Binding the helices of the bacterial ribosomal protein uL29 with a nanobody

The target is uL29, a protein of the large ribosomal subunit in bacteria. The chain used here is short, and the site in question lies on its helices.

Target sequence: MKAAEIRNYSDEELKKLLLEKKKQLMDMRFQHAMGQLRNTAQIKEVRRDIARIRTILRERELGIRR

The binder is a nanobody of 120 residues, and both chains are numbered sequentially from their first residue as shown.

Starting design: QVQLQESGGGLVQPGGSLRLSCAASGLTYDILFKSWYRQAPGKERELVATTMREGDVSQYADSVKGRFTISRDNAKNTVSLQMNSLKPEDTAVYYCNLVLEVPGGEEDYWGQGTQVTVSS

Here is the predicted structure of the unmutated complex.
């Protein structure tokens, strides 16, 4: 997801999306540890999405955005 | 330099409980995952439990679900594994693992391991 897309979501929507992405990453980590993960490039994309969501939520908390 | 020290292992009867702890020092980068692995003699090391740095998402191997609980204390840089209803098949060396997000990727750090023996 691009940062511009993420900024259109409310705080509650982003918190829900963040939790979903974290669960997805954890499932992929277990699959990778068992040698069952077919698309390892997806791990990087999910981690990138998590980082972007965390950044935008932190900006809103620190008063940089309402 | 990153150092991990496990404690809390030992000998316990079936049905008993143990709490493992792992203290981390020398951390210079953000922790991505905190995990416990185990390795029984003659077997491959397996992922037992893992949690993210915020502690809000945790996952367990099917063999330990409902019996083991991973927890953390970010202020002390510790991670713990509460092991209840222990079975002989839980006998293994348990390893603490941290994955840190470093420039250029990820690095794994491991403790030396602590022995857990469940014997009747």
């Amino acid at each position: 997801m691009k940062a511009a897309e993420i900024r259109n979501y409310s705080d509650e929507e982003l918190k829900k999306l963040l939790l979903e992405k974290k669960k997805q990453l954890m499932d992929m980590r277990f699959q990778h540890a068992m040698g069952q993960l077919r698309n390892t490039a997806q791990i990087k994309e999910v981690r990138r999405d998590i980082a972007r969501i965390r950044t935008i939520l932190r900006e809103r908390e620190l008063g940089i955005r309402r | 330099q990153v150092q991990l020290q496990e404690s809390g292992g030992g000998l316990v009867q079936p049905g008993g409980s143990l709490r493992l702890s792992c203290a981390a020092s020398g951390l210079t980068y953000d922790i991505l995952f905190k995990s416990w692995y185990r390795q029984a003699p003659g077997k491959e090391r397996e992922l037992v439990a893992t949690t993210m740095r915020e502690g809000d998402v945790s996952q367990y191997a099917d063999s330990v679900k409902g019996r083991f609980t991973i927890s953390r204390d970010n202020a002390k840089n510790t991670v713990s594994l509460q092991m209840n209803s222990l079975k002989p098949e839980d006998t293994a060396v348990y390893y603490c693992n941290l994955v840190l997000e470093v420039p250029g990727g990820e690095e794994d750090y491991w403790g030396q391991g602590t022995q857990v023996t469940v014997s009747s």

The site mixes two characters. Leu25, Met26, Phe30, Ala33 and Met34 of the target offer greasy surface, while Lys22, Lys23, Arg29, Arg47 and Arg54 surround it with positive charge. The starting design met both. From its first binding loop (CDR1), Phe33 lay against Leu25, Met26 and Arg29, and Ser35 hydrogen-bonded to Arg29. Framework residue Leu47 touched Phe30. In the second loop (CDR2), Thr50, Met52, Val57 and Gln59 covered the Met26 area, Gln59 also hydrogen-bonded to Asp27, and Glu54 and Asp56 formed salt bridges to Lys22, with Glu54 reaching Arg54 as well. In the third loop (CDR3), Glu101 and Glu106 both paired with Arg47. One feature looked awkward: the binder's Arg53 sat close to the target's Arg54, positive beside positive.

The structures and the effects described below all come from computation, scored at the modelled interface; nothing was tested at the bench.

The first round combined two edits, Leu32 to Asn in CDR1 and Glu106 to Asp in CDR3. The pair was predicted to leave binding about unchanged, so the best design so far remained the starting one. Leu32 had made only slight contact with Arg47, and Asn32 did little more, grazing Arg47 and Arg54. Asp106 kept both the contact and the salt bridge to Arg47 that Glu106 had made, probably because the negative charge was preserved.

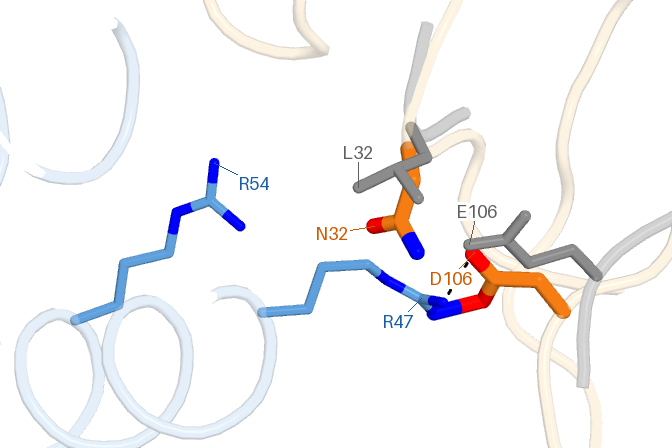
Leu32 to Asn and Glu106 to Asp, near target residues Arg47 and Arg54, with the old side chains in gray, the new ones in orange and the target's residues in blue. In every panel, a dashed line is a polar contact in that particular model; some don't hold up in repeat predictions, and the text doesn't count them.

The second round also held two edits, Leu32 to Tyr in CDR1 and Asp56 to Tyr in CDR2. Predicted binding again came out level, and neither edit was kept. The binder shifted on the target. Tyr32 now lay on Lys22 and Leu25, but Tyr56 lost the salt bridge that Asp56 had made to Lys22. Glu101 and Glu106 picked up salt bridges to Arg54 and Arg29, while Ser35 lost its hydrogen bond to Arg29 and Glu54 its bridge to Arg54. Gains and losses may simply have offset each other.

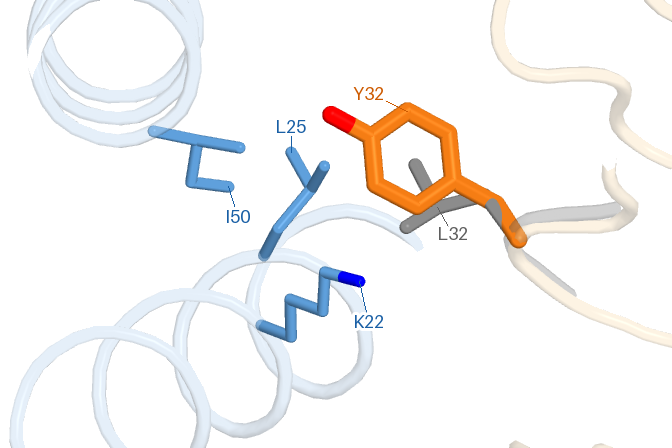
Leu32 to Tyr, with target residues Lys22, Leu25 and Ile50 and the old binder laid onto the new pose.

The third round made one edit, Ile31 to Pro in CDR1. It was expected to bind about as well as the best design so far, which stayed in place. Neither side chain had any lasting contact with the target. The one recorded loss was the hydrogen bond from nearby Ser35 to Arg29, which suggests that this bond contributed little to the prediction.

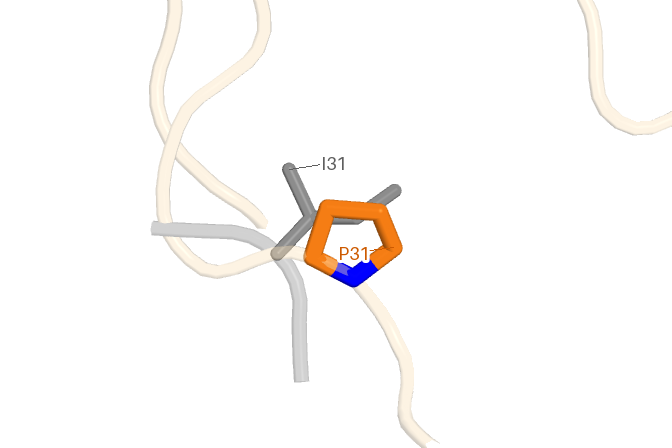
Ile31 to Pro, where no target residue is close enough to be drawn.

The fourth round paired two CDR3 edits, Asn97 to Asp and Asp108 to Glu. Together they were predicted to boost binding, and both were carried forward. Asn97 had only brushed Arg29; Asp97 formed a salt bridge with it, and Glu108 came into light contact with the same arginine where Asp108 had made none. The backbone of Gly105 gained a hydrogen bond to Arg47, while Gln59 lost its bond to Asp27. More negative charge around Arg29 is a likely reason for the gain, but the two edits were not tried separately, so the credit can't be divided.

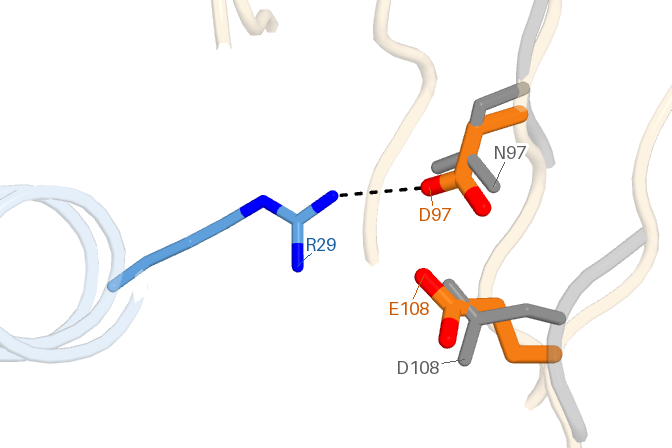
Asn97 to Asp and Asp108 to Glu, beside target residue Arg29.

The fifth round changed Val102 to Ile in CDR3. The predicted effect on binding was negligible, and Val102 stayed. Neither side chain held a lasting contact with the target, so one extra carbon had little to act on. Arg53 lost its contact with Arg54, with no visible consequence.

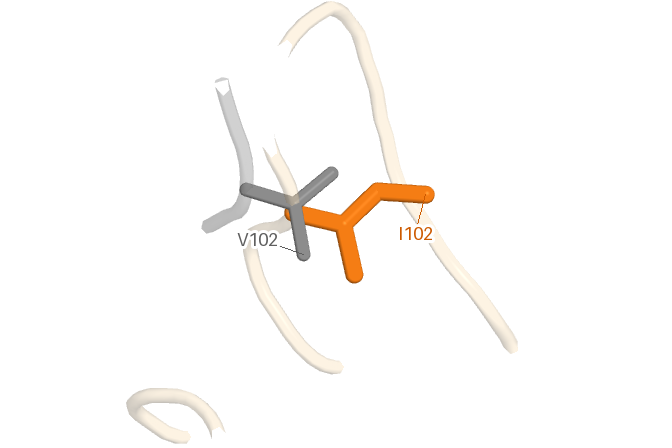
Val102 to Ile, where no target residue is close enough to be drawn.

The sixth round changed Asp56 to Thr in CDR2. The variant was modelled as an equal of the best design so far, and the edit was not adopted. Asp56 had bridged to Lys22, and uncharged Thr56 could not. Other contacts moved in: Leu32 swapped Arg47 for Lys22, Met52 reached Lys23, and Gln59 regained its hydrogen bond to Asp27. These may have made up for the lost charge pair.

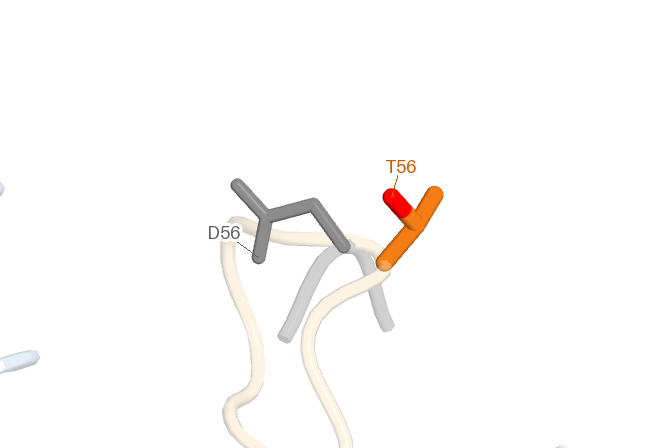
Asp56 to Thr, with the old binder laid onto the new pose and no target residue close enough to be drawn.

The seventh round changed Gly55 to Leu, at the tip of CDR2. This was expected to be a much stronger binder, and Leu55 was carried forward. Gly55, with no side chain, had made no lasting contact. Leu55 lay along Lys23, and the pose shifted with it: Leu32 moved from Arg47 to Lys22, Leu47 reached Met34, and Met52 reached Lys23. Ser35 lost its hydrogen bond to Arg29, and Arg53 no longer crowded Arg54. A plausible reading is that the new greasy side chain covered surface, including the carbon chain of the lysine, that glycine had left open.

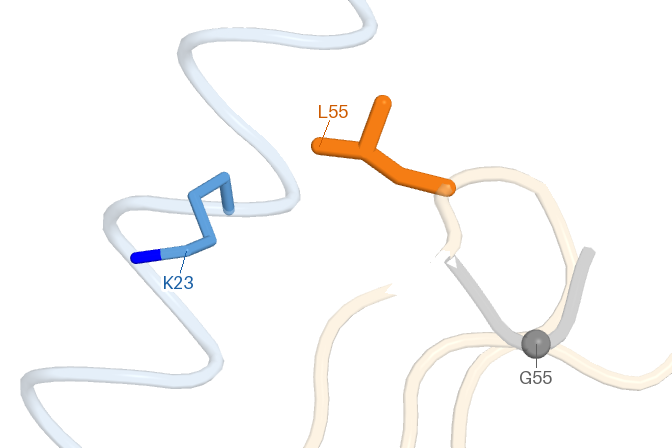
Gly55 to Leu, beside target residue Lys23, with the old binder laid onto the new pose.

The eighth round changed Glu101 to Ser in CDR3. It was predicted to diminish binding severely, so Glu101 stayed. In the shifted pose Glu101 formed a salt bridge with Lys22. Ser101 carries no charge and only grazed Arg54, and the backbone hydrogen bond from Gly105 to Arg54 vanished too. Losing a negative charge among basic residues probably accounts for much of the drop.

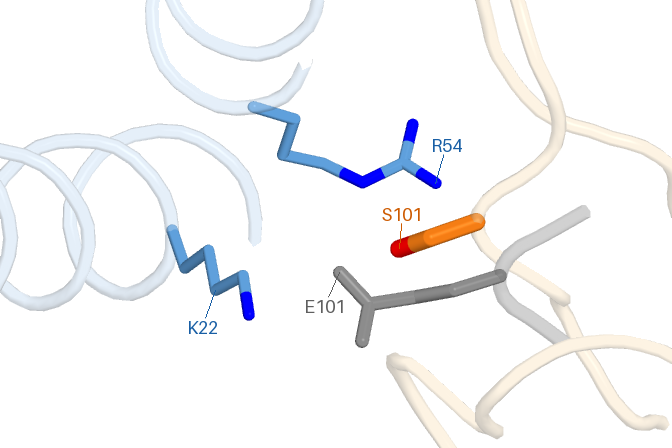
Glu101 to Ser, with target residues Lys22 and Arg54.

The ninth round changed Leu55, the recent arrival in CDR2, to Phe. The variant was expected to be a far weaker binder, and Leu55 was retained. Phe55 left Lys23 and lay on Leu19 instead, and Leu47 lost its contact with Met34. The larger, flat ring may not fit the space that leucine fills.

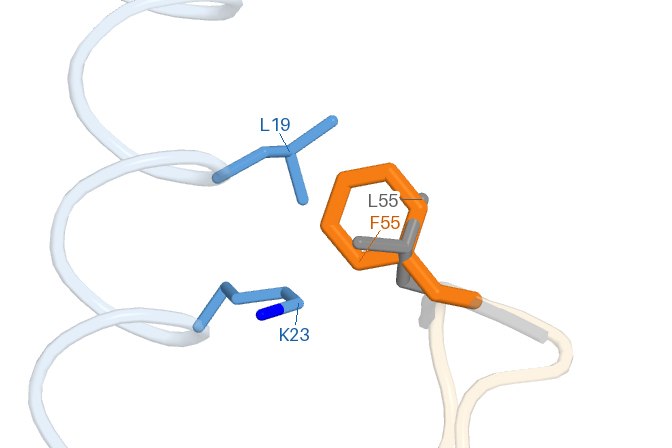
Leu55 to Phe, with target residues Leu19 and Lys23.

The tenth round changed Glu54 to Asp in CDR2. Predicted binding fell steeply, and Glu54 was kept. Glu54 had touched Leu19 and formed a salt bridge with Lys22. With Asp54 the model did not settle on a binding pose it could trust, so no new contacts can be read from it. Aspartate has the same charge on a shorter side chain, which suggests that reach matters here.

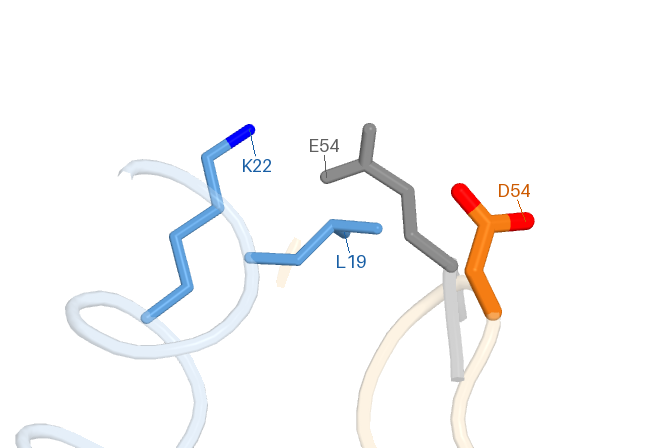
Glu54 to Asp, laid onto the earlier design's pose, with target residues Leu19 and Lys22.

The eleventh round changed Gly105 to Ala in CDR3. It was predicted to make little difference, and the best design so far was unchanged. The backbone of Gly105 had hydrogen-bonded to Arg54; Ala105 kept only a light touch there, and Glu106 lost some of its contact with Arg47. That backbone bond therefore seems dispensable.

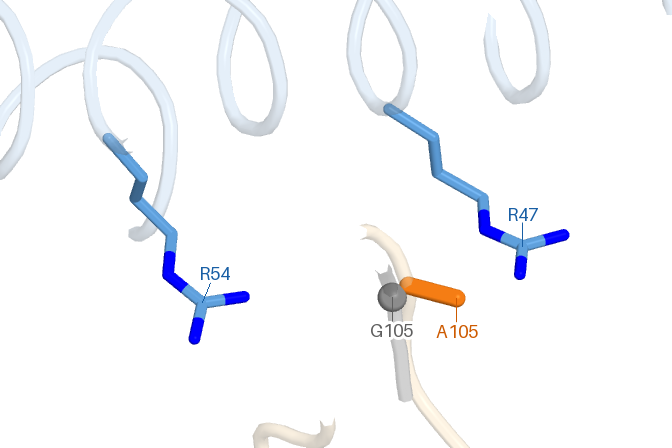
Gly105 to Ala, with target residues Arg47 and Arg54.

The twelfth round changed Phe33 to Leu in CDR1. The two versions were expected to bind about equally well, and Phe33 stayed. Phe33 covered Leu25, Met26 and Arg29; Leu33 gave up Leu25 but held the other two. A bulky greasy side chain appears to be enough here, without an aromatic ring.

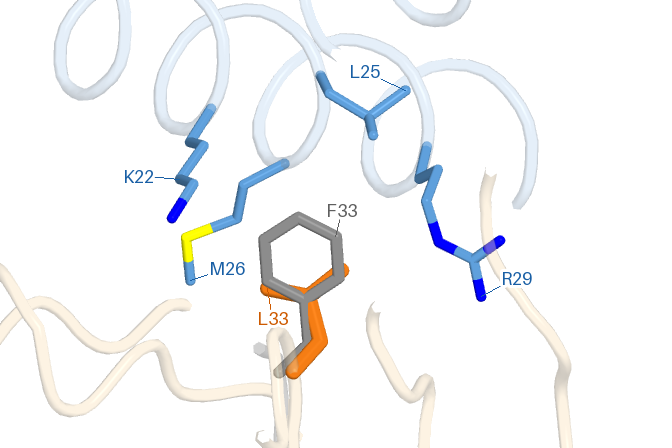
Phe33 to Leu, with target residues Lys22, Leu25, Met26 and Arg29.

The thirteenth round returned to Gly105, this time changing it to Trp. The variant was predicted to be a weaker binder and was dropped. The backbone hydrogen bond to Arg54 survived, but Leu47 lost its contact with Met34. Since alanine had been tolerated at this position, the sheer size of tryptophan is the likelier problem.

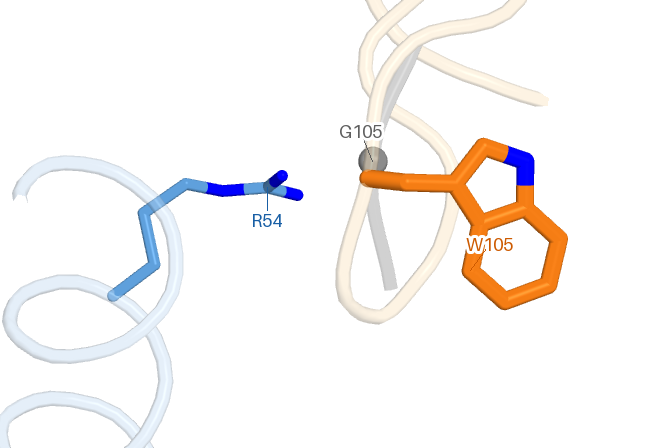
Gly105 to Trp, beside target residue Arg54.

The fourteenth round changed Lys34 to Met in CDR1. This was predicted to boost binding, and Met34 was carried forward. Neither side chain had a lasting contact with the target, so the gain has no direct explanation. Nearby, Thr50 came to rest on Phe30 and Glu101 on Arg54, while Gln59 lost contact with Met26 and Gly105 its backbone bond to Arg54. Removing a positive charge from a binder that faces a basic surface may have helped.

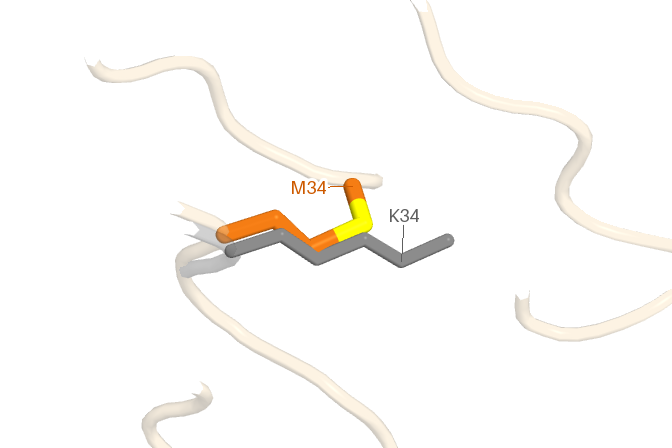
Lys34 to Met, where no target residue is close enough to be drawn.

The fifteenth round tried Leu55 to Phe again, now with Met34 in place. It was once more expected to bind less well, and Leu55 stayed. Both side chains touched Leu19 and Lys23, so the contacts don't explain the loss. A poorer fit for the bulkier ring remains possible.

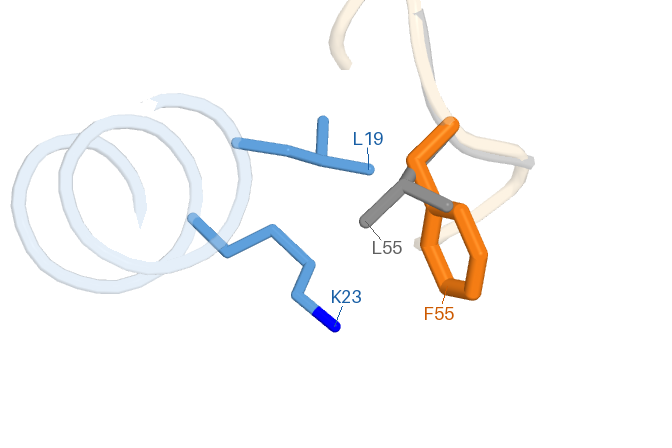
Leu55 to Phe in the design carrying Met34, with target residues Leu19 and Lys23.

The sixteenth round changed Leu32 to Pro in CDR1. Binding was predicted to suffer badly, and the edit was rejected. Leu32 had lain on Lys22, and Pro32 made no lasting contact. Proline is smaller and also stiffens the backbone, and either property could be to blame.

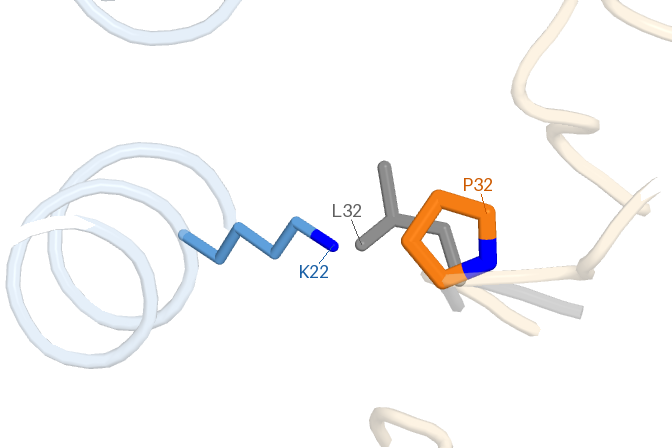
Leu32 to Pro, beside target residue Lys22.

The seventeenth round changed Phe33 to Val. The variant was expected to be a weaker binder, so Phe33 held its place. Val33 kept Met26 but lost both Leu25 and Arg29. Leucine had kept Arg29 and cost nothing, so valine is probably too small to span this patch.

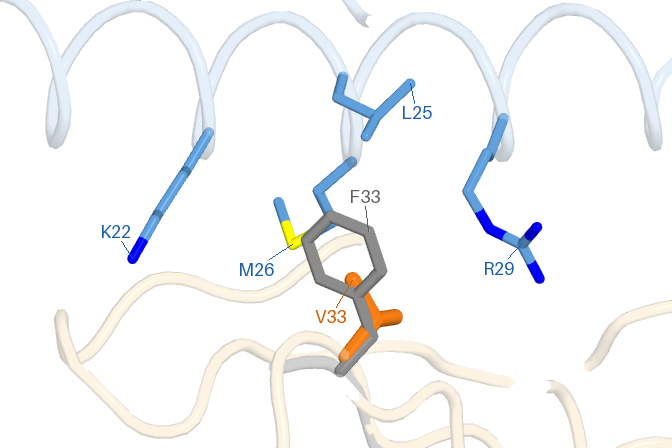
Phe33 to Val, with target residues Lys22, Leu25, Met26 and Arg29.

The eighteenth round changed Thr51 to Tyr in CDR2. It was predicted to diminish binding, and Thr51 was kept. Both side chains only skimmed Met26, so the added size bought no new contact there. Gly105 regained its backbone hydrogen bond to Arg54, but Leu47 lost Met34 and Glu101 lost its contact with Arg54. The larger side chain may have disturbed its surroundings.

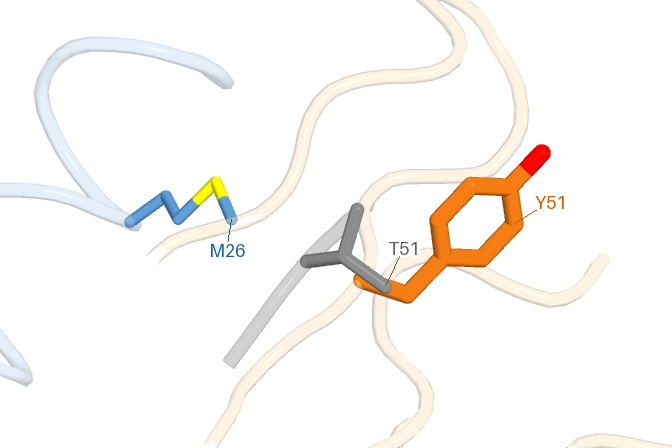
Thr51 to Tyr, beside target residue Met26.

The nineteenth round joined two CDR2 edits, Met52 to Val and Gln59 to Met. The pair was expected to bind far more weakly, and neither was adopted. Met52 had covered Lys22, Lys23 and Met26, and the shorter Val52 kept only Met26. Met59 still touched Phe30 and added contacts with Met26 and Asp27, but it lost the hydrogen bond to Asp27 that Gln59 had made. Lost reach at 52 and lost polarity at 59 are both reasonable suspects, and the round can't separate them.

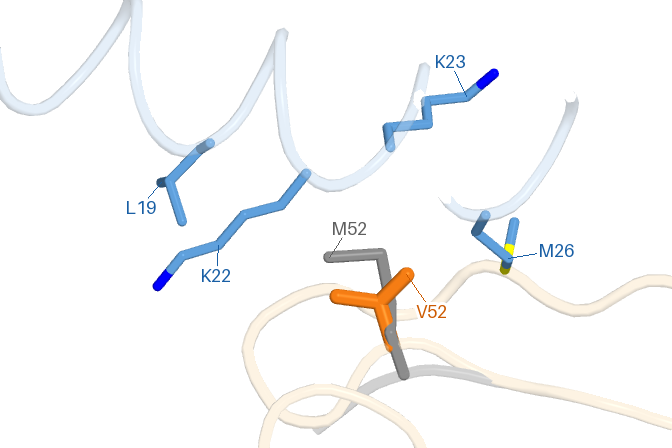
Met52 to Val, from the round that also changed Gln59 to Met, with target residues Leu19, Lys22, Lys23 and Met26.

The best design overall was therefore the one reached with Lys34 to Met. It differs from the start by Asn97 to Asp, Asp108 to Glu, Gly55 to Leu and Lys34 to Met, and it was predicted to bind far more strongly than the starting design, with a confident modelled interface.

Best design: QVQLQESGGGLVQPGGSLRLSCAASGLTYDILFMSWYRQAPGKERELVATTMRELDVSQYADSVKGRFTISRDNAKNTVSLQMNSLKPEDTAVYYCDLVLEVPGGEEEYWGQGTQVTVSS

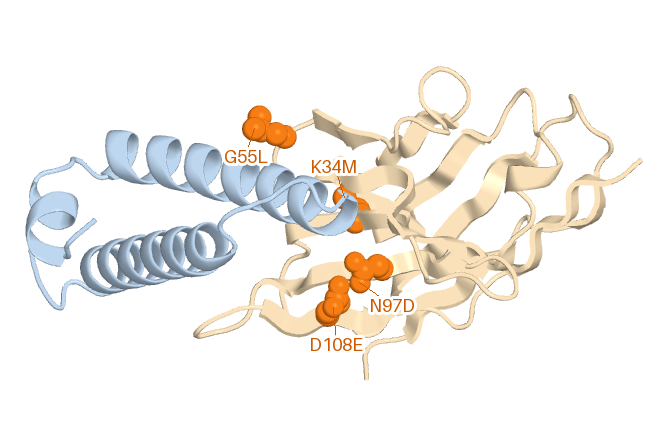
The whole complex of the best design, with the target in pale blue, the binder in pale orange and the side chains that differ from the start as orange spheres.

Taken together, the predictions favor a binder that lays greasy side chains along the helices and sets acids among the surrounding lysines and arginines. Position 33 wants a large greasy residue against Met26 and Arg29: phenylalanine and leucine served equally, and valine fell short. Position 55 favors leucine, over Leu19 and Lys23, and phenylalanine was worse there both times. Leucine at 32 is worth keeping in the improved pose, where proline was costly, although asparagine and tyrosine passed in the original pose as halves of paired edits. Met52 and Gln59 are best left together, since only their joint replacement was tried.

Among the acids, Glu101 and Glu54 look most important. The first needs its charge, for Lys22 and Arg54, and the second seems to need glutamate's full length to serve Lys22. Asp97 and Glu108 both pair with Arg29 in the best design, though their separate worth is unknown. Asp56 appears replaceable, as threonine matched it. Methionine is preferred to lysine at 34, for reasons the contacts leave open. The predictions advise against bulk at 51 and 105, where tyrosine and tryptophan each cost binding, and against trading away an acid that already faces a lysine or arginine unless, as at 56, other contacts can take over.